# Mutating a nanobody against yeast RAM2

The target is protein farnesyltransferase/geranylgeranyltransferase type-1 subunit alpha (RAM2) from *Saccharomyces cerevisiae*.

Target sequence: MEEYDYSDVKPLPIETDLQDELCRIMYTEDYKRLMGLARALISLNELSPRALQLTAEIIDVAPAFYTIWNYRFNIVRHMMSESEDTVLYLNKELDWLDEVTLNNPKNYQIWSYRQSLLKLHPSPSFKRELPILKLMIDDDSKNYHVWSYRKWCCLFFSDFQHELAYASDLIETDIYNNSAWTHRMFYWVNAKDVISKVELADELQFIMDKIQLVPQNISPWTYLRGFQELFHDRLQWDSKVVDFATTFIGDVLSLPIGSPEDLPEIESSYALEFLAYHWGADPCTRDNAVKAYSLLAIKYDPIRKNLWHHKINNLN

Starting nanobody, numbered sequentially along the chain: QVQLVESGGGMVQPGGSLRLSCAASGFIFSIYAMSWVRRAPGKGPEWVSTISGSGGSTSYADSVKGRFTISRDNAKNTLYLQMNSLKPEDTALYYCARDLTPLYDSSGSEFDYWGQGTQVTVSS

In silico complex, binder last:
Amino acid sequence: MEEYDYSDVKPLPIETDLQDELCRIMYTEDYKRLMGLARALISLNELSPRALQLTAEIIDVAPAFYTIWNYRFNIVRHMMSESEDTVLYLNKELDWLDEVTLNNPKNYQIWSYRQSLLKLHPSPSFKRELPILKLMIDDDSKNYHVWSYRKWCCLFFSDFQHELAYASDLIETDIYNNSAWTHRMFYWVNAKDVISKVELADELQFIMDKIQLVPQNISPWTYLRGFQELFHDRLQWDSKVVDFATTFIGDVLSLPIGSPEDLPEIESSYALEFLAYHWGADPCTRDNAVKAYSLLAIKYDPIRKNLWHHKINNLN
Amino acid sequence: QVQLVESGGGMVQPGGSLRLSCAASGFIFSIYAMSWVRRAPGKGPEWVSTISGSGGSTSYADSVKGRFTISRDNAKNTLYLQMNSLKPEDTALYYCARDLTPLYDSSGSEFDYWGQGTQVTVSS
């Protein structure tokens, strides 16, 4: 680390009410010195190499401190404007940010700051973003902030070239990964103006194959319902998906509604929920929807019975 | 700061062997593909070899296939090039480079950082 001289800077102390005094007993003297220097340099609007280094030290110990991220951005913007190679300068800042990201995987300010750097960058590259995104998703495949940043990149760069394959690969690795299923839907909504009938048929087959592997996995059932809602005008899937979903509940809908011990086990309560939702949309099949919701309330998902009764009431 | 420092060059007779090393610092080494590039006297840069971040995929220029082996040790942040059966035409300044080019895309190279290079001289 560069060692800078701050002898000309008078640190500004943190002096507030009694509650803030109690919080201060948790701070080291080094922390107090860093924050005091930062407050002084911010008030002077000093945009210098020593100020840049100071922000890095503070981020290392207090990465959630929004004000220091904003100050760093102002310093970087100023210093890049004086640089002979703006692209190299900003790429070095992104490399530094990669290290901060590794040490702070749950911090959302990092990703907001990264967006700001890409918007400032004269020649940003999605290829350059992929290594850190892969690392962070491999570390935690459900990290909402990393997924949100990847989606932002796809839109910012208008580049979805690898996203369907990437989502497919993650689903092959962990079929329960709801973030991967959600990203697959994000692809179909945003990547293309026109989706062919062949592509839609292939997607239905993909969904059905994954449901068949693990029928009690909520993610592909939720995905299937969402896909139908978004693309139903271009689909003629109704009988095919109803026939498919019915295979997971056997003959339960043909049985009288009695006590729970008289009802058979089924392969998927989510299949029954899907069918209930499907049939509830059409007055001609409303009785089937009422029966399916009743079965969910009685045996197949009684923990949520109040939800199912609510759904029945809304149909009447 | 990103640094790439090559070592292991030297003088060797035709048919000899050398092992080049590249010490990497200032970035997360294991997530980046890495390449060796060489510059012979009076010539432009020539791509030699690339290895994926994990080390699972490698590729080589036709002129070095079967003679050179690229490898990496992600625990030591070090890239290697084992050069066997060296020829006088292998005489060059060898650079370590951080490679943004996907291994499946051979249409062009995109290197964002380079080392200083290490000299390899093959002569009798």

All structures here were predicted, and the binding outcomes were computed from them, not measured.

## CDR3 and its neighbouring loops

The first variant gave the nanobody phenylalanine in place of Gly53 in CDR2, plus threonine in place of Pro102 and tyrosine in place of Leu103 in CDR3. The starting design had no reliable docking, so the old contacts were unknown. Predicted binding was essentially unchanged. This variant could not be placed reliably either, and the starting sequence was kept.

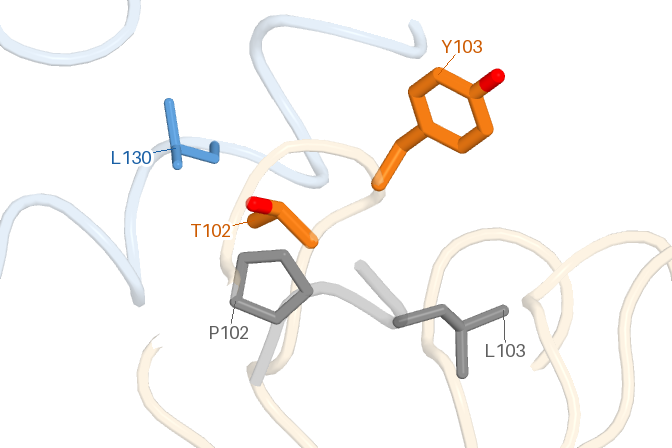
Tyrosine in place of Leu103 and threonine in place of Pro102 with target Leu130, the old binder overlaid on the new pose (old side chains gray, new ones orange, target residues blue). Dashes in these pictures mark polar contacts in a single prediction; the text follows the consensus of the predictions, so the two can differ.

Next came tyrosine in place of Leu103 alone, again with no known contacts for the leucine. The modelled interface improved, making this the best design so far. Tyr103 hydrogen-bonded to target Asp169, which a leucine side chain cannot do, and that may have helped settle the pose. The previous variant's other mutations had apparently masked the benefit.

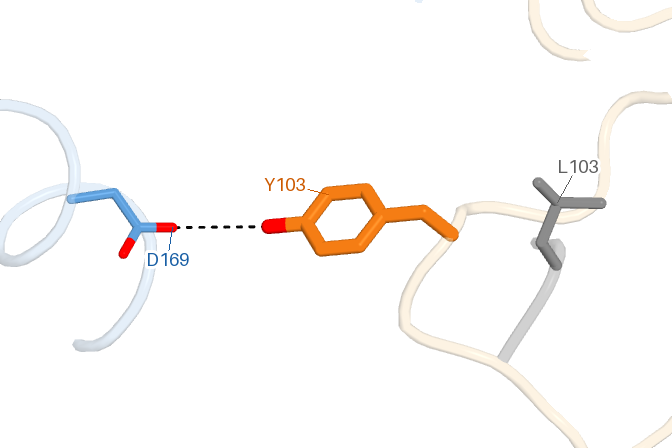
Tyrosine in place of Leu103, with target Asp169.

Threonine in place of Pro102 was then paired with proline in place of Ser109, also in CDR3. Pro102 had rested against target Lys127 and Leu130, while Ser109 had no consistent partner. Predicted binding was probably weaker, and the pair was dropped. The nanobody no longer docked convincingly, perhaps because removing one proline and adding another changed the loop's preferred shape.

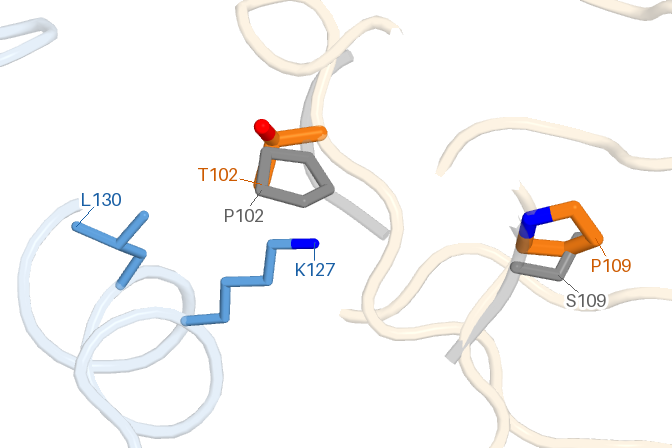
Threonine in place of Pro102 and proline in place of Ser109, with target Lys127 and Leu130.

## CDR1 and the target helix around Leu130

Another variant combined tyrosine in place of Phe27 in CDR1 with threonine in place of Pro102. Phe27 had grazed target Glu99, and Pro102 had contacted target Lys127 and Leu130. The mutations were predicted to be tolerated, without gain, and were not kept. Tyr27 likewise only grazed Glu99, while Thr102 retained the Leu130 contact, so neither new hydroxyl seemed to find a useful partner.

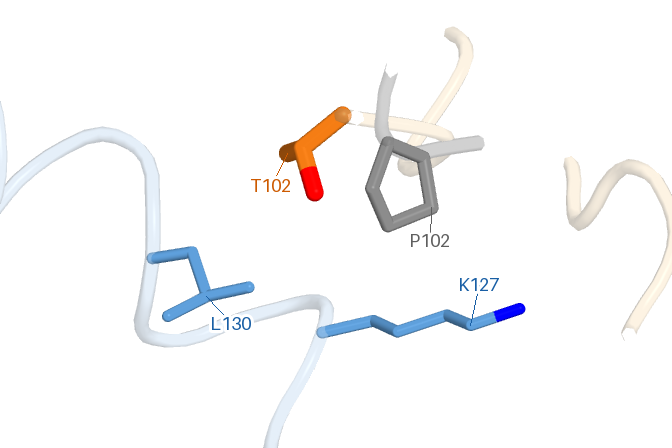
Threonine in place of Pro102, with target Lys127 and Leu130.

Three mutations followed together: tryptophan in place of Tyr32 in CDR1, with asparagine in place of Pro102 and leucine in place of Ser107 in CDR3. Tyr32 had hydrogen-bonded to target Asp98 and leaned on target Pro131. Pro102 had touched target Lys127 and Leu130, and Ser107 had no regular contact. Predicted binding was stronger, and all three were carried forward.

Trp32 gave up the hydrogen bond but lay against target Arg128 and Pro131. Asn102 contacted target Leu130, and Leu107 found no lasting partner. A broad indole ring suits arginine and proline surfaces, making Trp32 a plausible contributor, although this variant did not isolate it.

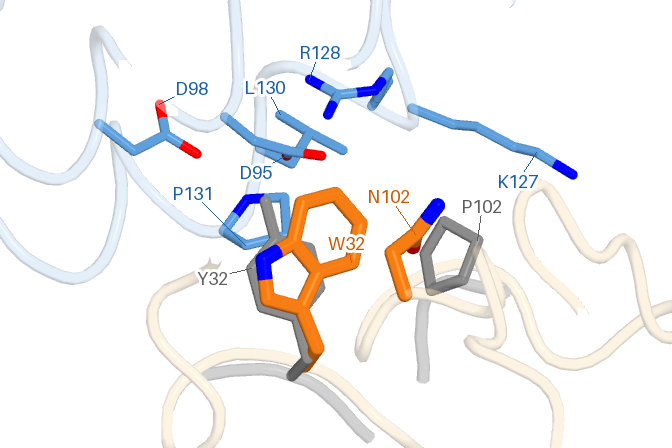
Tryptophan in place of Tyr32 and asparagine in place of Pro102, with target Asp98, Lys127, Arg128, Leu130 and Pro131.

The same positions then received tyrosine in place of Trp32, threonine in place of Asn102 and glutamate in place of Leu107. On the target, Trp32 had covered Arg128 and Pro131, Asn102 had met Leu130, and Leu107 had no steady partner. The modelled interface deteriorated, so the variant was discarded. Tyr32 kept only Pro131, and Thr102 scarcely reached Leu130, suggesting that lost packing was part of the cost.

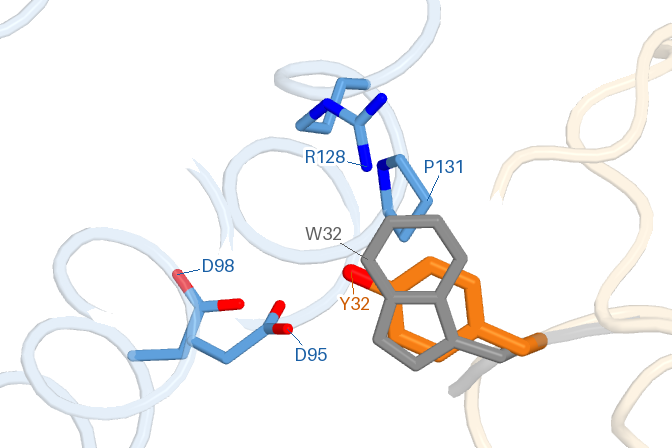
Tyrosine in place of Trp32, with target Asp95, Asp98, Arg128 and Pro131.

The next variant carried leucine in place of Ile28 in CDR1 and threonine in place of Asn102. Ile28 had nestled against target Asp98, Glu99 and Leu102, with a backbone hydrogen bond to Glu99, while Asn102 had touched target Leu130. Predicted binding held level, and the best design so far stayed. Leu28 kept the same neighbours without the hydrogen bond, and Thr102 contacted target Lys127 and Leu130. Both replacements resemble the old residues in size, which probably preserved the fit.

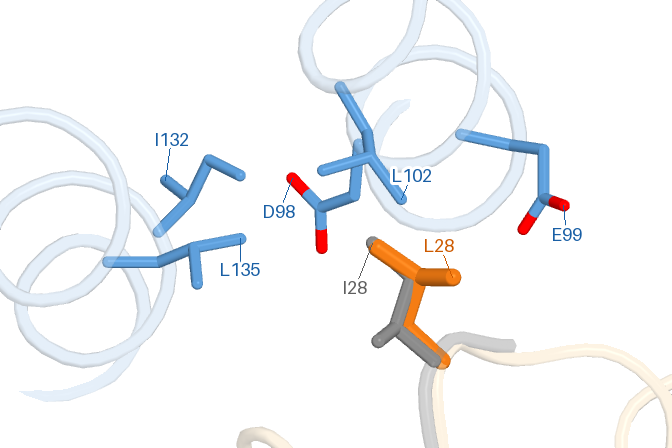
Leucine in place of Ile28, with target Asp98, Glu99, Leu102, Ile132 and Leu135.

Tyrosine in place of Trp32 and threonine in place of Asn102 were then combined with threonine in place of Leu107. As before, Trp32 had contacted target Arg128 and Pro131, Asn102 target Leu130, and Leu107 nothing consistently. This set was predicted to diminish binding and was dropped.

Tyr32 touched Pro131 and regained its hydrogen bond to target Asp98, but missed Arg128. Thr102 met target Lys127 and Leu130. Since Thr102 had been tolerated elsewhere, losing tryptophan was the likeliest cause, although position 107 had changed alongside position 32 every time.

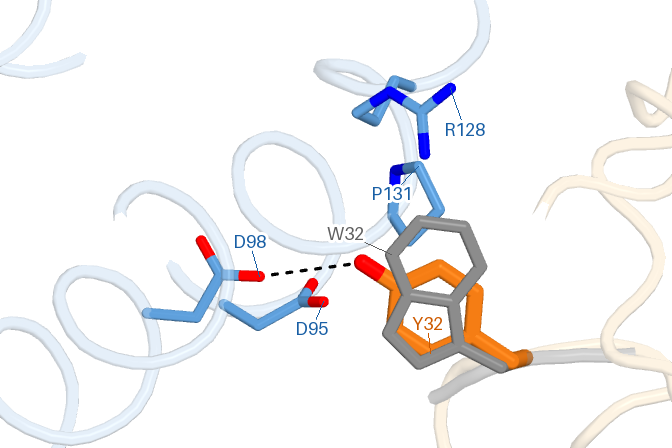
Tyrosine in place of Trp32, with target Asp95, Asp98, Arg128 and Pro131.

## The CDR2 loop

In CDR2, one variant had glutamate in place of Ser54, a residue with no persistent target contact. The mutation was predicted to be tolerated but was not adopted. Glu54 found no partner either. Elsewhere, the salt bridge from binder Glu110 to target Lys127 and the packing of binder Tyr113 against target Leu88 disappeared, at no evident cost.

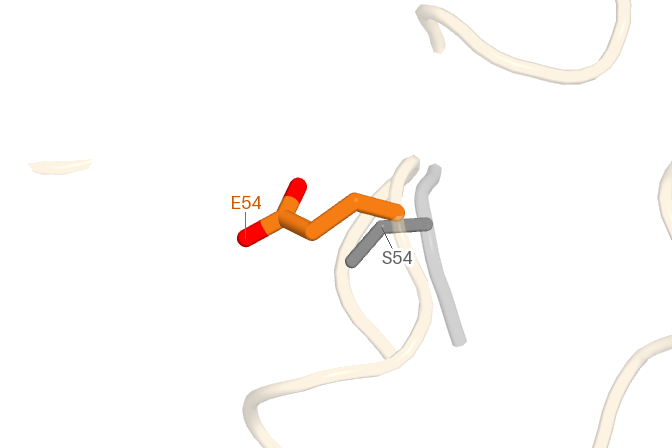
Glutamate in place of Ser54, with no target residue near enough to show.

Glutamate in place of Ser54 was next joined by arginine in place of Ser52. Neither serine had engaged the target consistently. The pair was predicted to boost binding and entered the best design so far. Neither new residue made a stable target contact, so the contacts did not explain the gain. Because Glu54 alone had been neutral, Arg52 presumably mattered, either by itself or together with the glutamate.

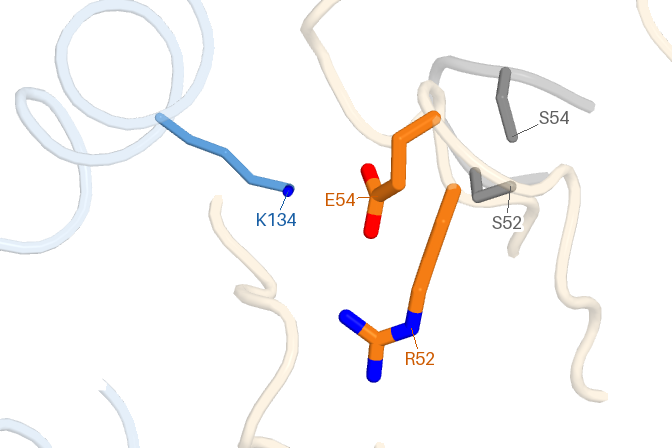
Arginine in place of Ser52 and glutamate in place of Ser54, with target Lys134.

## The target's acidic residues

In CDR3, tryptophan was tried in place of Arg98, which had formed a salt bridge with target Asp95 while sitting near the like-charged target Arg128. The mutation was predicted to be severely damaging, and arginine stayed. No dependable pose remained. Losing the salt bridge, forcing in a bulky ring, or both probably outweighed any relief of charge repulsion.

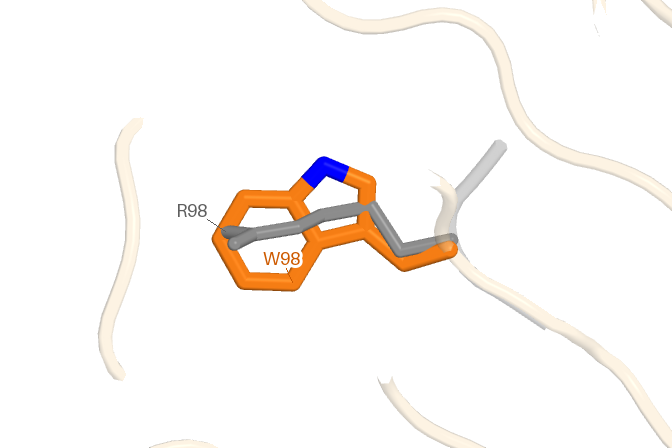
Tryptophan in place of Arg98, with the old binder overlaid on the new pose and no target residue near enough to show.

Another variant had lysine in place of Ser30 in CDR1 and lysine in place of Tyr103. Ser30 had no regular partner, and Tyr103 by now only brushed target Asp169. The modelled interface was comparable, and neither mutation was kept. Lys30 made no steady contact, while Lys103 formed a salt bridge with Asp169. Such bridges can yield little because both charges must shed water, which may have applied here.

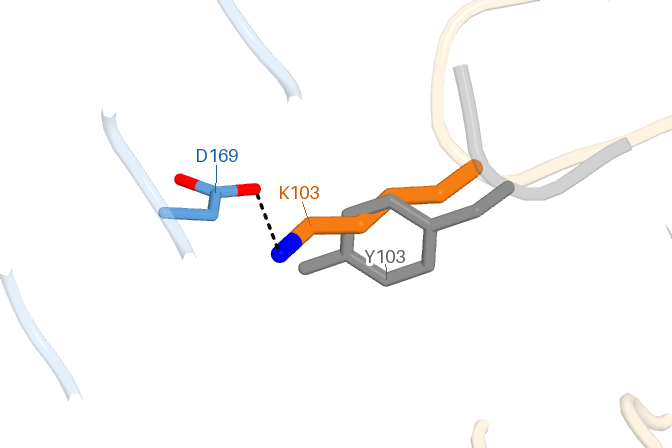
Lysine in place of Tyr103, with target Asp169.

Leucine in place of Ile28, phenylalanine in place of Asn102 and lysine in place of Tyr103 came next. On the target, Ile28 had contacted Asp98, Glu99 and Leu102, Asn102 had met Leu130, and Tyr103 had skimmed Asp169. Predicted binding was about the same, so the set was not adopted.

Leu28 preserved the packing, Lys103 bridged to Asp169, and Phe102 spread across target Lys127, Leu130 and Pro131. Binder Leu100 shifted from target Arg128 to Lys127, while binder Asp112 gained packing against Arg128. The extra contacts seemed to rearrange the interface without improving it.

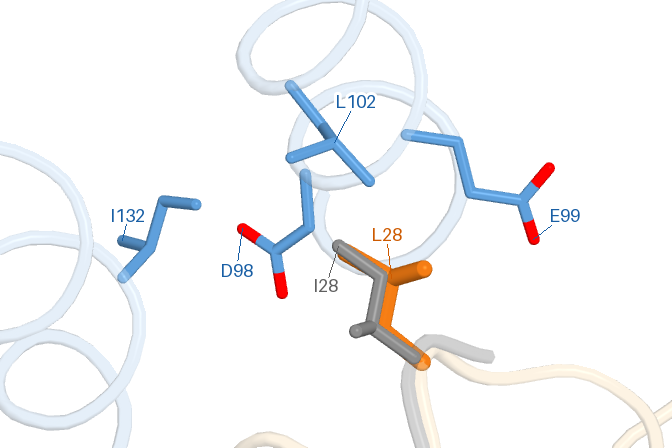
Leucine in place of Ile28, with target Asp98, Glu99, Leu102 and Ile132.

Leucine in place of Ile28 was also tried alone, where isoleucine had lain against target Asp98, Glu99 and Leu102. It was predicted to be tolerated, with no advantage, and isoleucine stayed. Leu28 touched the same residues, suggesting that either isomer fitted. Elsewhere, binder Asn102 gained contact with target His162, and binder Asp105 lost its salt bridge to target Lys127.

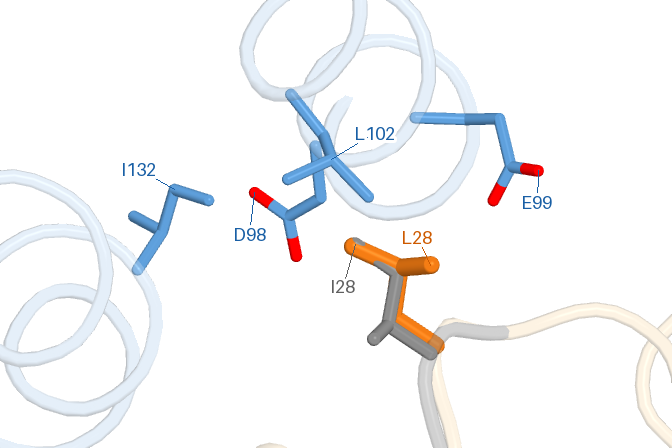
Leucine in place of Ile28, with target Asp98, Glu99, Leu102 and Ile132.

## The whole interface

The best design overall was: QVQLVESGGGMVQPGGSLRLSCAASGFIFSIWAMSWVRRAPGKGPEWVSTIRGEGGSTSYADSVKGRFTISRDNAKNTLYLQMNSLKPEDTALYYCARDLTNYYDSLGSEFDYWGQGTQVTVSS

It differed from the start by Trp32, Arg52, Glu54, Asn102, Tyr103 and Leu107. Its predicted binding was far stronger, although the interface was modelled with only moderate confidence.

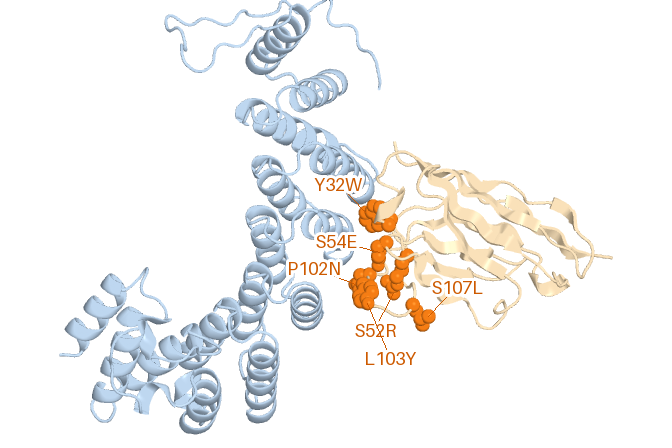
The final complex, with the target pale blue, the binder pale orange and side chains that differ from the start as orange spheres.

The predictions favor a binder that matches this target's charges, most clearly with arginine at 98 facing target Asp95. Binder Asp105 and Asp112 also paired with target Lys127 and Arg128, respectively, but were never varied.

They also favor nonpolar packing from CDR1: probably tryptophan at 32 against target Arg128 and Pro131, and isoleucine or leucine at 28. Other packing went untested, including binder Ile31 against target Pro131, Ile132 and Leu135, and binder Tyr104 against target His162, Ala165 and Tyr166. Tyr104 also hydrogen-bonded to target Asp169, as binder Tyr113 did to target Asp95.

At binder position 103, the models prefer tyrosine to leucine and also accept lysine, another hydrogen-bond donor. Position 102 accepts varied side chains, and Arg52 with Glu54 is favored for unclear reasons. The predictions argue against tryptophan at 98, against giving up Trp32 and Leu107 together, and, less firmly, against proline at 109 alongside Thr102.